Minibinder substitutions against Arabidopsis CPRD49

The target is the GDSL esterase/lipase CPRD49 from Arabidopsis thaliana.

Target sequence: AILSEVYARKADIILRGYYGWNSSRALEVVDQVFPKDAAVQPSLVIVYFGGNDSMAPHSSGLGPHVPLTEYVDNMKKIALHLQSLSDFTRIIFLSSPPVDEAKVRQNQSPYLSEVIRTNDLCKTYSDACVELCQELGLEVVDLFSTFQKADDWKTVCFTDGIHLSAQGSKIVAGEILRVVKEAEWHPSLHWKSMPTEFADDSPYDLVSADGKQTVNSSEWTYFWEEQWD

Starting minibinder sequence: GITTRTFSMTAEGFDFDVRLNRWEGLKTWDADVEIRDEDDDSGDSFHLYFFFSAGDDLSDIKRKLRILAKSMR

All structures and binding outcomes here are computed predictions, not laboratory measurements.

1. Ile67→Val shortens a side chain in the binder's helix that rests against target Ser60. Our model estimates that the substitution leaves binding about the same, so the starting design remains the baseline. Valine keeps that contact and also meets target Ser59, suggesting that either branched hydrophobic residue suits this loop.

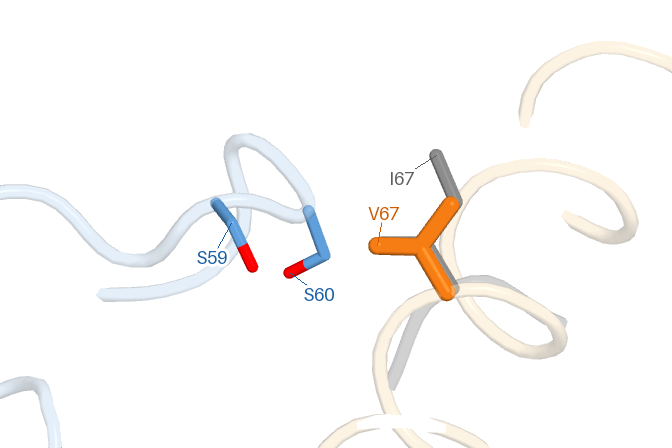
Ile67→Val, with the old side chain in gray, the new one in orange and target Ser59 and Ser60 in blue. Only one of the repeated predictions is pictured each time, with dashes for its possible hydrogen bonds; the text counts only contacts that most of the models share.

2. Phe51→Arg/Lys64→Tyr replaces a ring on the binder's fourth strand that covers target Gly20, Trp21 and Arg25, and a helix lysine lying against target Leu62. Grafting the pair onto the baseline greatly loosens its predicted grip, and the mutant is dropped. Neither new residue can be placed reliably. An arginine might repel target Arg25, but the tyrosine could also be responsible.

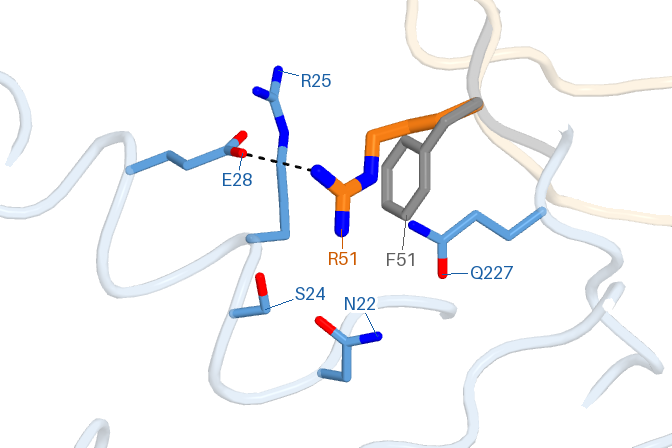
Phe51→Arg, with the old binder overlaid on the new pose, and target Asn22, Ser24, Arg25, Glu28 and Gln227.

3. In Asn21→Asp/Thr28→Ser/Phe50→Tyr/Phe52→Leu, the original Asn21 has no stable target contact, Thr28 hydrogen-bonds to target Arg25 and Glu28, and both phenylalanines touch target Leu62, with Phe50 also reaching target Gly63. Introduced into the binder, these substitutions roughly conserve predicted affinity, and the baseline stands. Serine keeps the hydrogen bonds, probably because it retains a hydroxyl, and tyrosine keeps the ring's contacts. Leucine only grazes target Leu62, while binder Phe14 and Leu68 pick up target Tyr111 and His58, respectively.

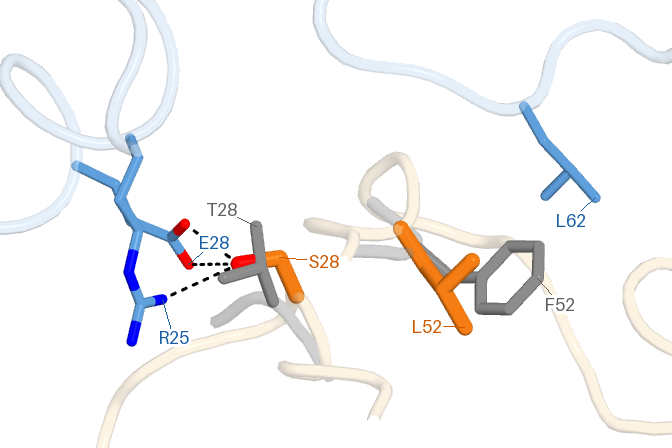
Thr28→Ser and Phe52→Leu with target Arg25, Glu28 and Leu62.

4. Thr28→Ser/Glu38→Arg/Asp39→Glu/Phe50→Tyr alters the same hydrogen-bonding threonine and strand ring, plus two loop acids without lasting target contacts. With these in place, the binder is predicted to roughly match the baseline, which is retained. Serine still bonds to target Arg25 and Glu28, though without the backbone hydrogen bond, and tyrosine covers target Leu62 and Gly63. Binder Trp23 takes over contacts with target Val29 and Trp21 from binder Leu26 and Phe51, so gains and losses may cancel.

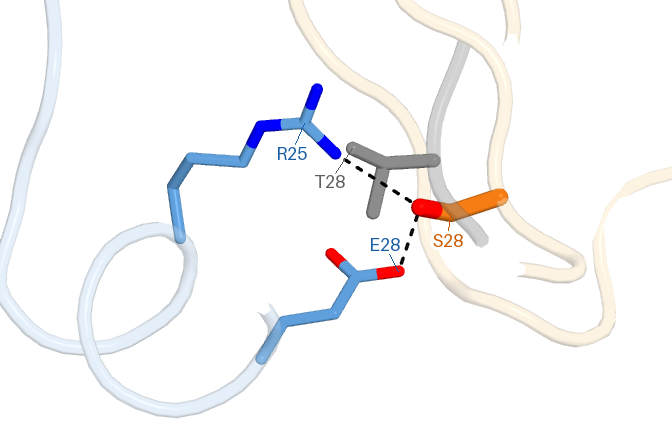
Thr28→Ser beside target Arg25 and Glu28.

5. Thr28→Ser/Glu38→Arg/Phe50→Tyr/Gly55→Pro repeats three of those substitutions and changes a loop glycine that has no regular target partner. The combination likely makes a slightly tighter binder, and it becomes the baseline. Serine hydrogen-bonds to target Glu28, tyrosine moves to target Tyr19, and binder Phe14, Leu65 and Leu68 gain target Tyr111, Leu62 and His58, respectively. Proline may stiffen its loop, but no mutant isolates its contribution.

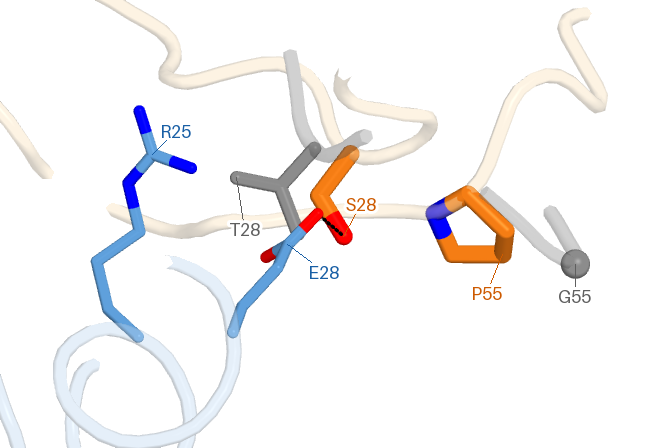
Thr28→Ser and Gly55→Pro, with target Arg25 and Glu28.

6. Asp15→Thr removes a charge from the binder's second strand, at a position with no persistent target contact. It yields a binder expected to grip slightly less firmly than the baseline and is not kept. Threonine finds no partner either. Binder Tyr49 and Phe51 now touch target Tyr19, while binder Ser28 loses its backbone hydrogen bond to target Glu28. Mutant 4 loses that bond without a net cost, so the contacts do not clearly explain the decline.

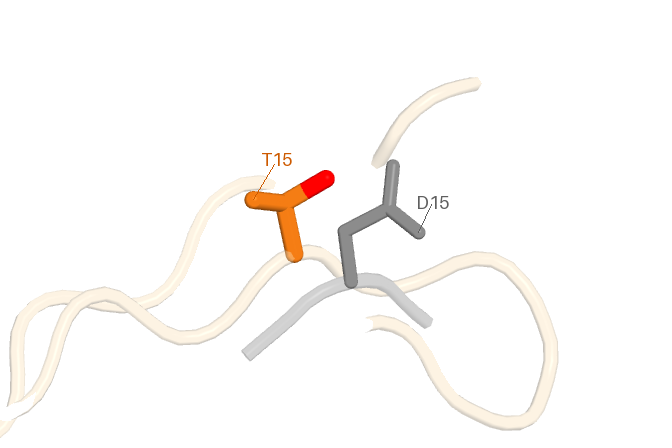
Asp15→Thr, with no target residue near enough to draw.

7. Tyr50→Val removes the binder ring that lies against target Tyr19. Our model estimates that this diminishes binding, so tyrosine stays. Valine only brushes target Leu62, Gly63, Trp224 and Gln227. Despite new contacts elsewhere, binder Leu48, Leu65 and Leu68 lose target Leu112, Leu62 and His58, respectively. Valine is probably too short to fill the space that phenylalanine or tyrosine occupies.

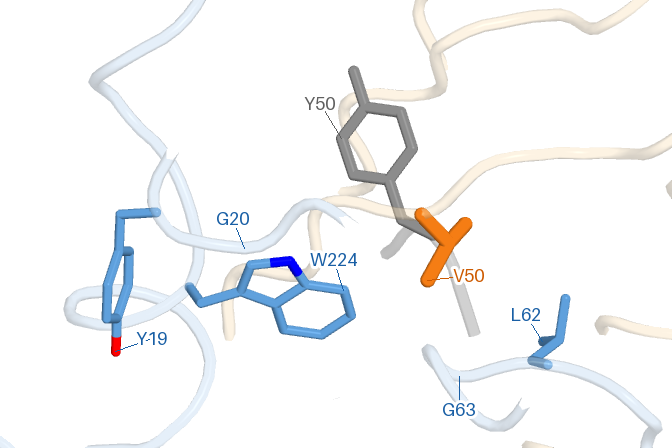
Tyr50→Val with target Tyr19, Gly20, Leu62, Gly63 and Trp224.

8. Trp23→Tyr/Phe52→Ser changes two binder aromatics, the first touching target Tyr18 and Trp21, the second target Leu62. Grafting them onto the baseline slightly loosens its modelled grip, and neither is carried forward. Tyrosine meets target Arg25, serine has no stable contact, and binder Leu26, Leu48 and Leu65 lose their previous hydrophobic partners. Reduced nonpolar burial is a plausible cause, though the two effects cannot be separated.

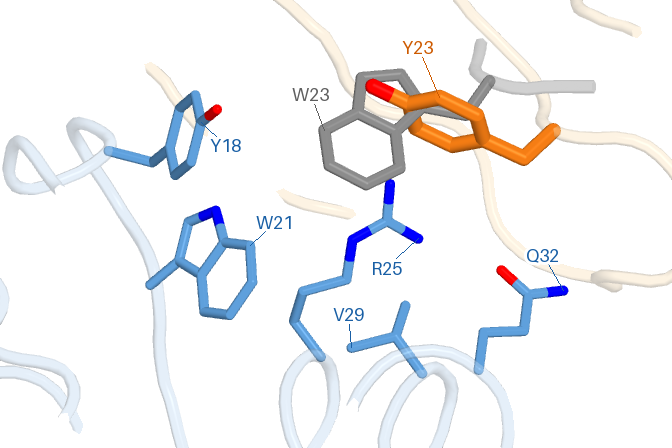
Trp23→Tyr with target Tyr18, Trp21, Arg25, Val29 and Gln32.

9. Leu26→Tyr enlarges a binder loop residue that sits against target Glu28 and Val29. Introduced into the binder, it leaves predicted affinity essentially conserved, and the baseline keeps leucine. Tyrosine retains both contacts and adds hydrogen bonds to target Asp31 and the backbone of target Gln32. These may merely replace bonds to water, which would explain the lack of gain.

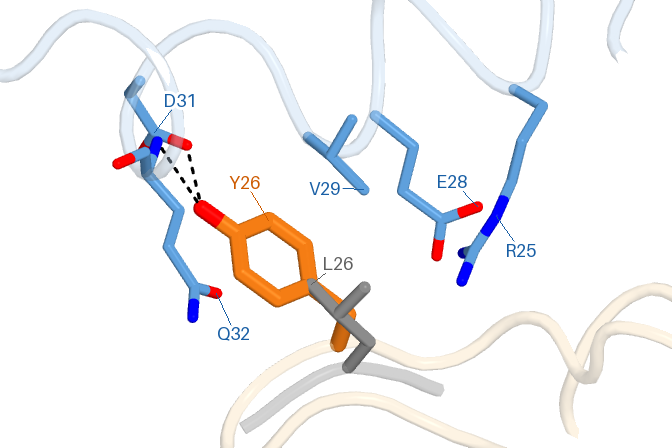
Leu26→Tyr with target Arg25, Glu28, Val29, Asp31 and Gln32.

10. Asp39→Glu/Phe52→Leu lengthens a binder loop acid with no lasting target contact and trims a side chain resting on target Leu62. With both in place, the binder is predicted to outperform the baseline and replaces it. Glutamate remains unengaged, leucine just skims target Leu62, and binder Leu65 loses that residue, while binder Asp37 gains target Tyr111. That new contact may help. Both substitutions appear in earlier neutral mutants, so the benefit seems to depend on their pairing or background.

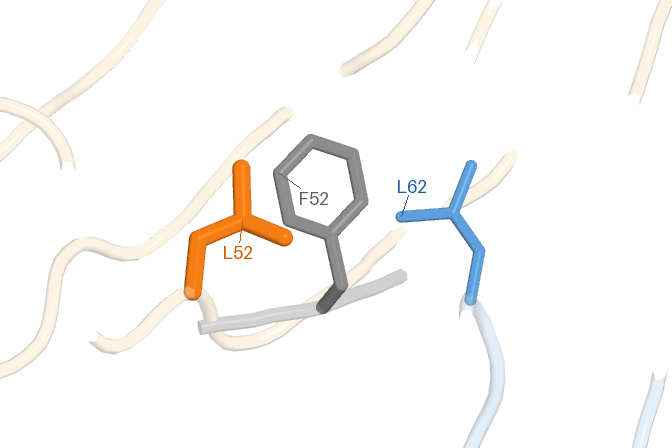
Phe52→Leu near target Leu62, with the old binder overlaid on the new pose.

11. Phe14→Ile/Glu24→Leu replaces a second-strand ring that contacts target Tyr111 and a loop acid that grazes target Gln32. The pair likely makes a far looser binder and is discarded. No trustworthy binding pose emerges. Losing aromatic contact with target Tyr111 could be the cause, as could exchanging a loop charge for a hydrophobic group.

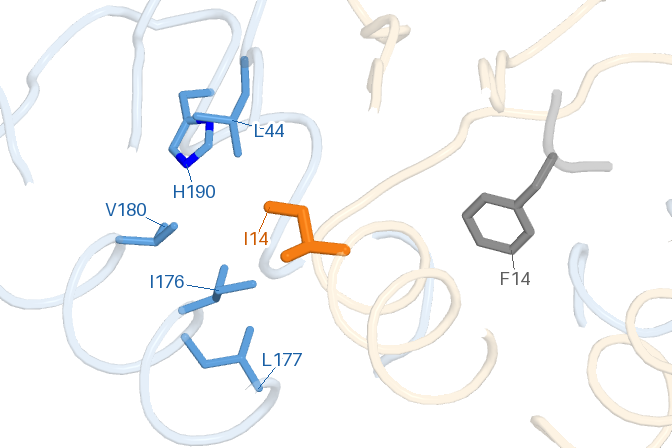
Phe14→Ile, with the old binder overlaid on the new pose, and target Leu44, Ile176, Leu177, Val180 and His190.

12. Arg19→Glu reverses a second-strand charge that has no stable target partner. It yields a binder predicted to grip far less firmly, so arginine stays. Glutamate is also unengaged, yet the binder shifts: its Asp37 and Phe46 leave target Tyr111, which meets binder Ile35 and Gly43 instead. The effect is presumably indirect, perhaps through the charge balance of an already acidic binder sheet.

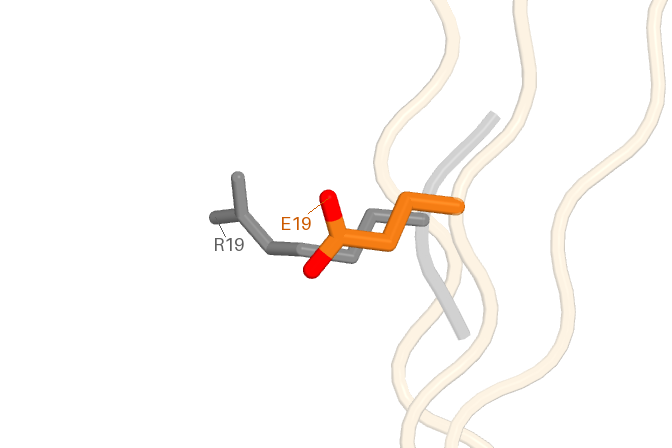
Arg19→Glu, with no target residue within drawing range.

13. Asp40→Met replaces a binder loop acid in glancing contact with target Tyr111. Our model estimates that it boosts binding slightly, and the mutant becomes the baseline. Methionine also touches that tyrosine only lightly, so the contacts do not explain the gain. An uncharged, flexible side chain may simply be easier to accommodate near the ring.

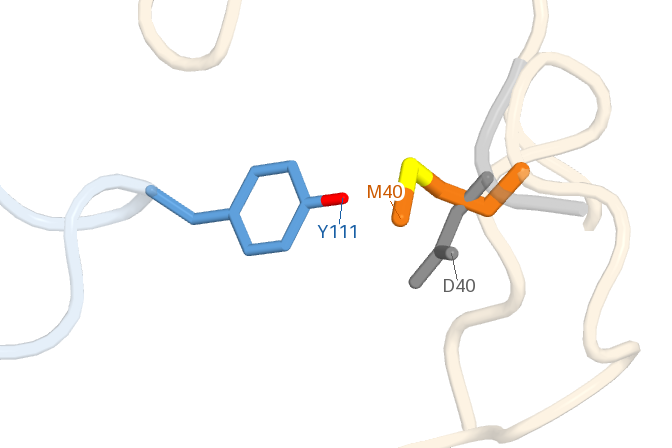
Asp40→Met beside target Tyr111.

14. Leu26→Asp/Phe51→Ser makes two binder positions polar: the leucine against target Glu28 and Val29, and the ring over target Gly20, Trp21 and Arg25. Grafting both onto the baseline leaves its computed grip about unchanged, and they are not adopted. Aspartate forms a salt bridge with target Arg25 and a hydrogen bond with target Gln32, and the new serine bonds to the same arginine. These may offset the lost nonpolar contacts and the bonds lost from binder Ser28 to target Arg25 and binder Ser71 to target His58.

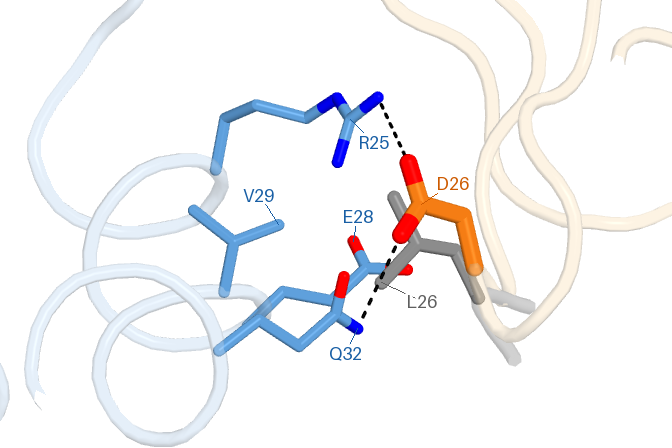
Leu26→Asp with target Arg25, Glu28, Val29 and Gln32.

15. Arg19→Glu/Asn21→Asp/Tyr50→Phe/Ser71→His changes two binder strand residues without persistent target contacts, the ring now lying on target Leu62 and Gly63, and a serine hydrogen-bonded to target His58. Introduced together, they severely compromise predicted affinity, and the baseline stands. The binder cannot be positioned with confidence. Arg19→Glu is the leading suspect because it is damaging alone, although the others may contribute.

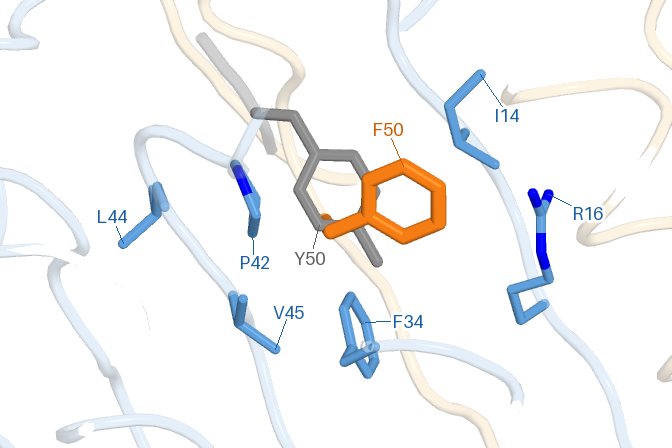
Tyr50→Phe, with the old binder overlaid on the new pose, and target Ile14, Arg16, Phe34, Pro42, Leu44 and Val45.

The best design overall is mutant 13, which carries Thr28→Ser/Glu38→Arg/Asp39→Glu/Asp40→Met/Phe50→Tyr/Phe52→Leu/Gly55→Pro. It is predicted to bind far better than the starting design, with moderate confidence in the modelled interface.

Final sequence: GITTRTFSMTAEGFDFDVRLNRWEGLKSWDADVEIRDREMDSGDSFHLYYFLSAPDDLSDIKRKLRILAKSMR

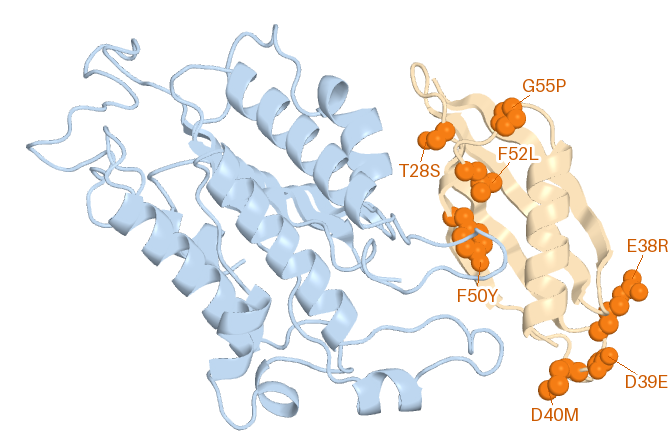
The final complex, with the target in pale blue, the binder in pale orange and side chains that differ from the start as orange spheres.

The predictions favor a binder that covers the target's loops with mostly nonpolar side chains. Binder Phe14, Phe46 and Met72 surround target Tyr111, binder Asp37 hydrogen-bonds to it, and binder Leu48 meets target Leu112. Binder Tyr50, Lys64 and Leu68 cover target Leu62, while binder Ser71 bonds to target His58. An aromatic ring is favored at binder position 50, whereas leucine suffices at 52 and either isoleucine or valine at 67.

At the target's charged Arg25 and Glu28, the models use polar partners: a small hydroxyl residue at binder position 28 and an acid at 30. Binder Leu26 and Phe51 add nonpolar contact nearby, though an aspartate and serine pair is predicted to serve about as well.

The predictions argue against glutamate at binder position 19 and valine at 50. They also disfavor Phe51→Arg/Lys64→Tyr, Phe14→Ile/Glu24→Leu and, mildly, Trp23→Tyr/Phe52→Ser, each tested only as a pair. Extra hydrogen bonds need not improve predicted binding, and binder Arg19 and, to a lesser degree, Asp15 are worth keeping even though neither holds the target directly.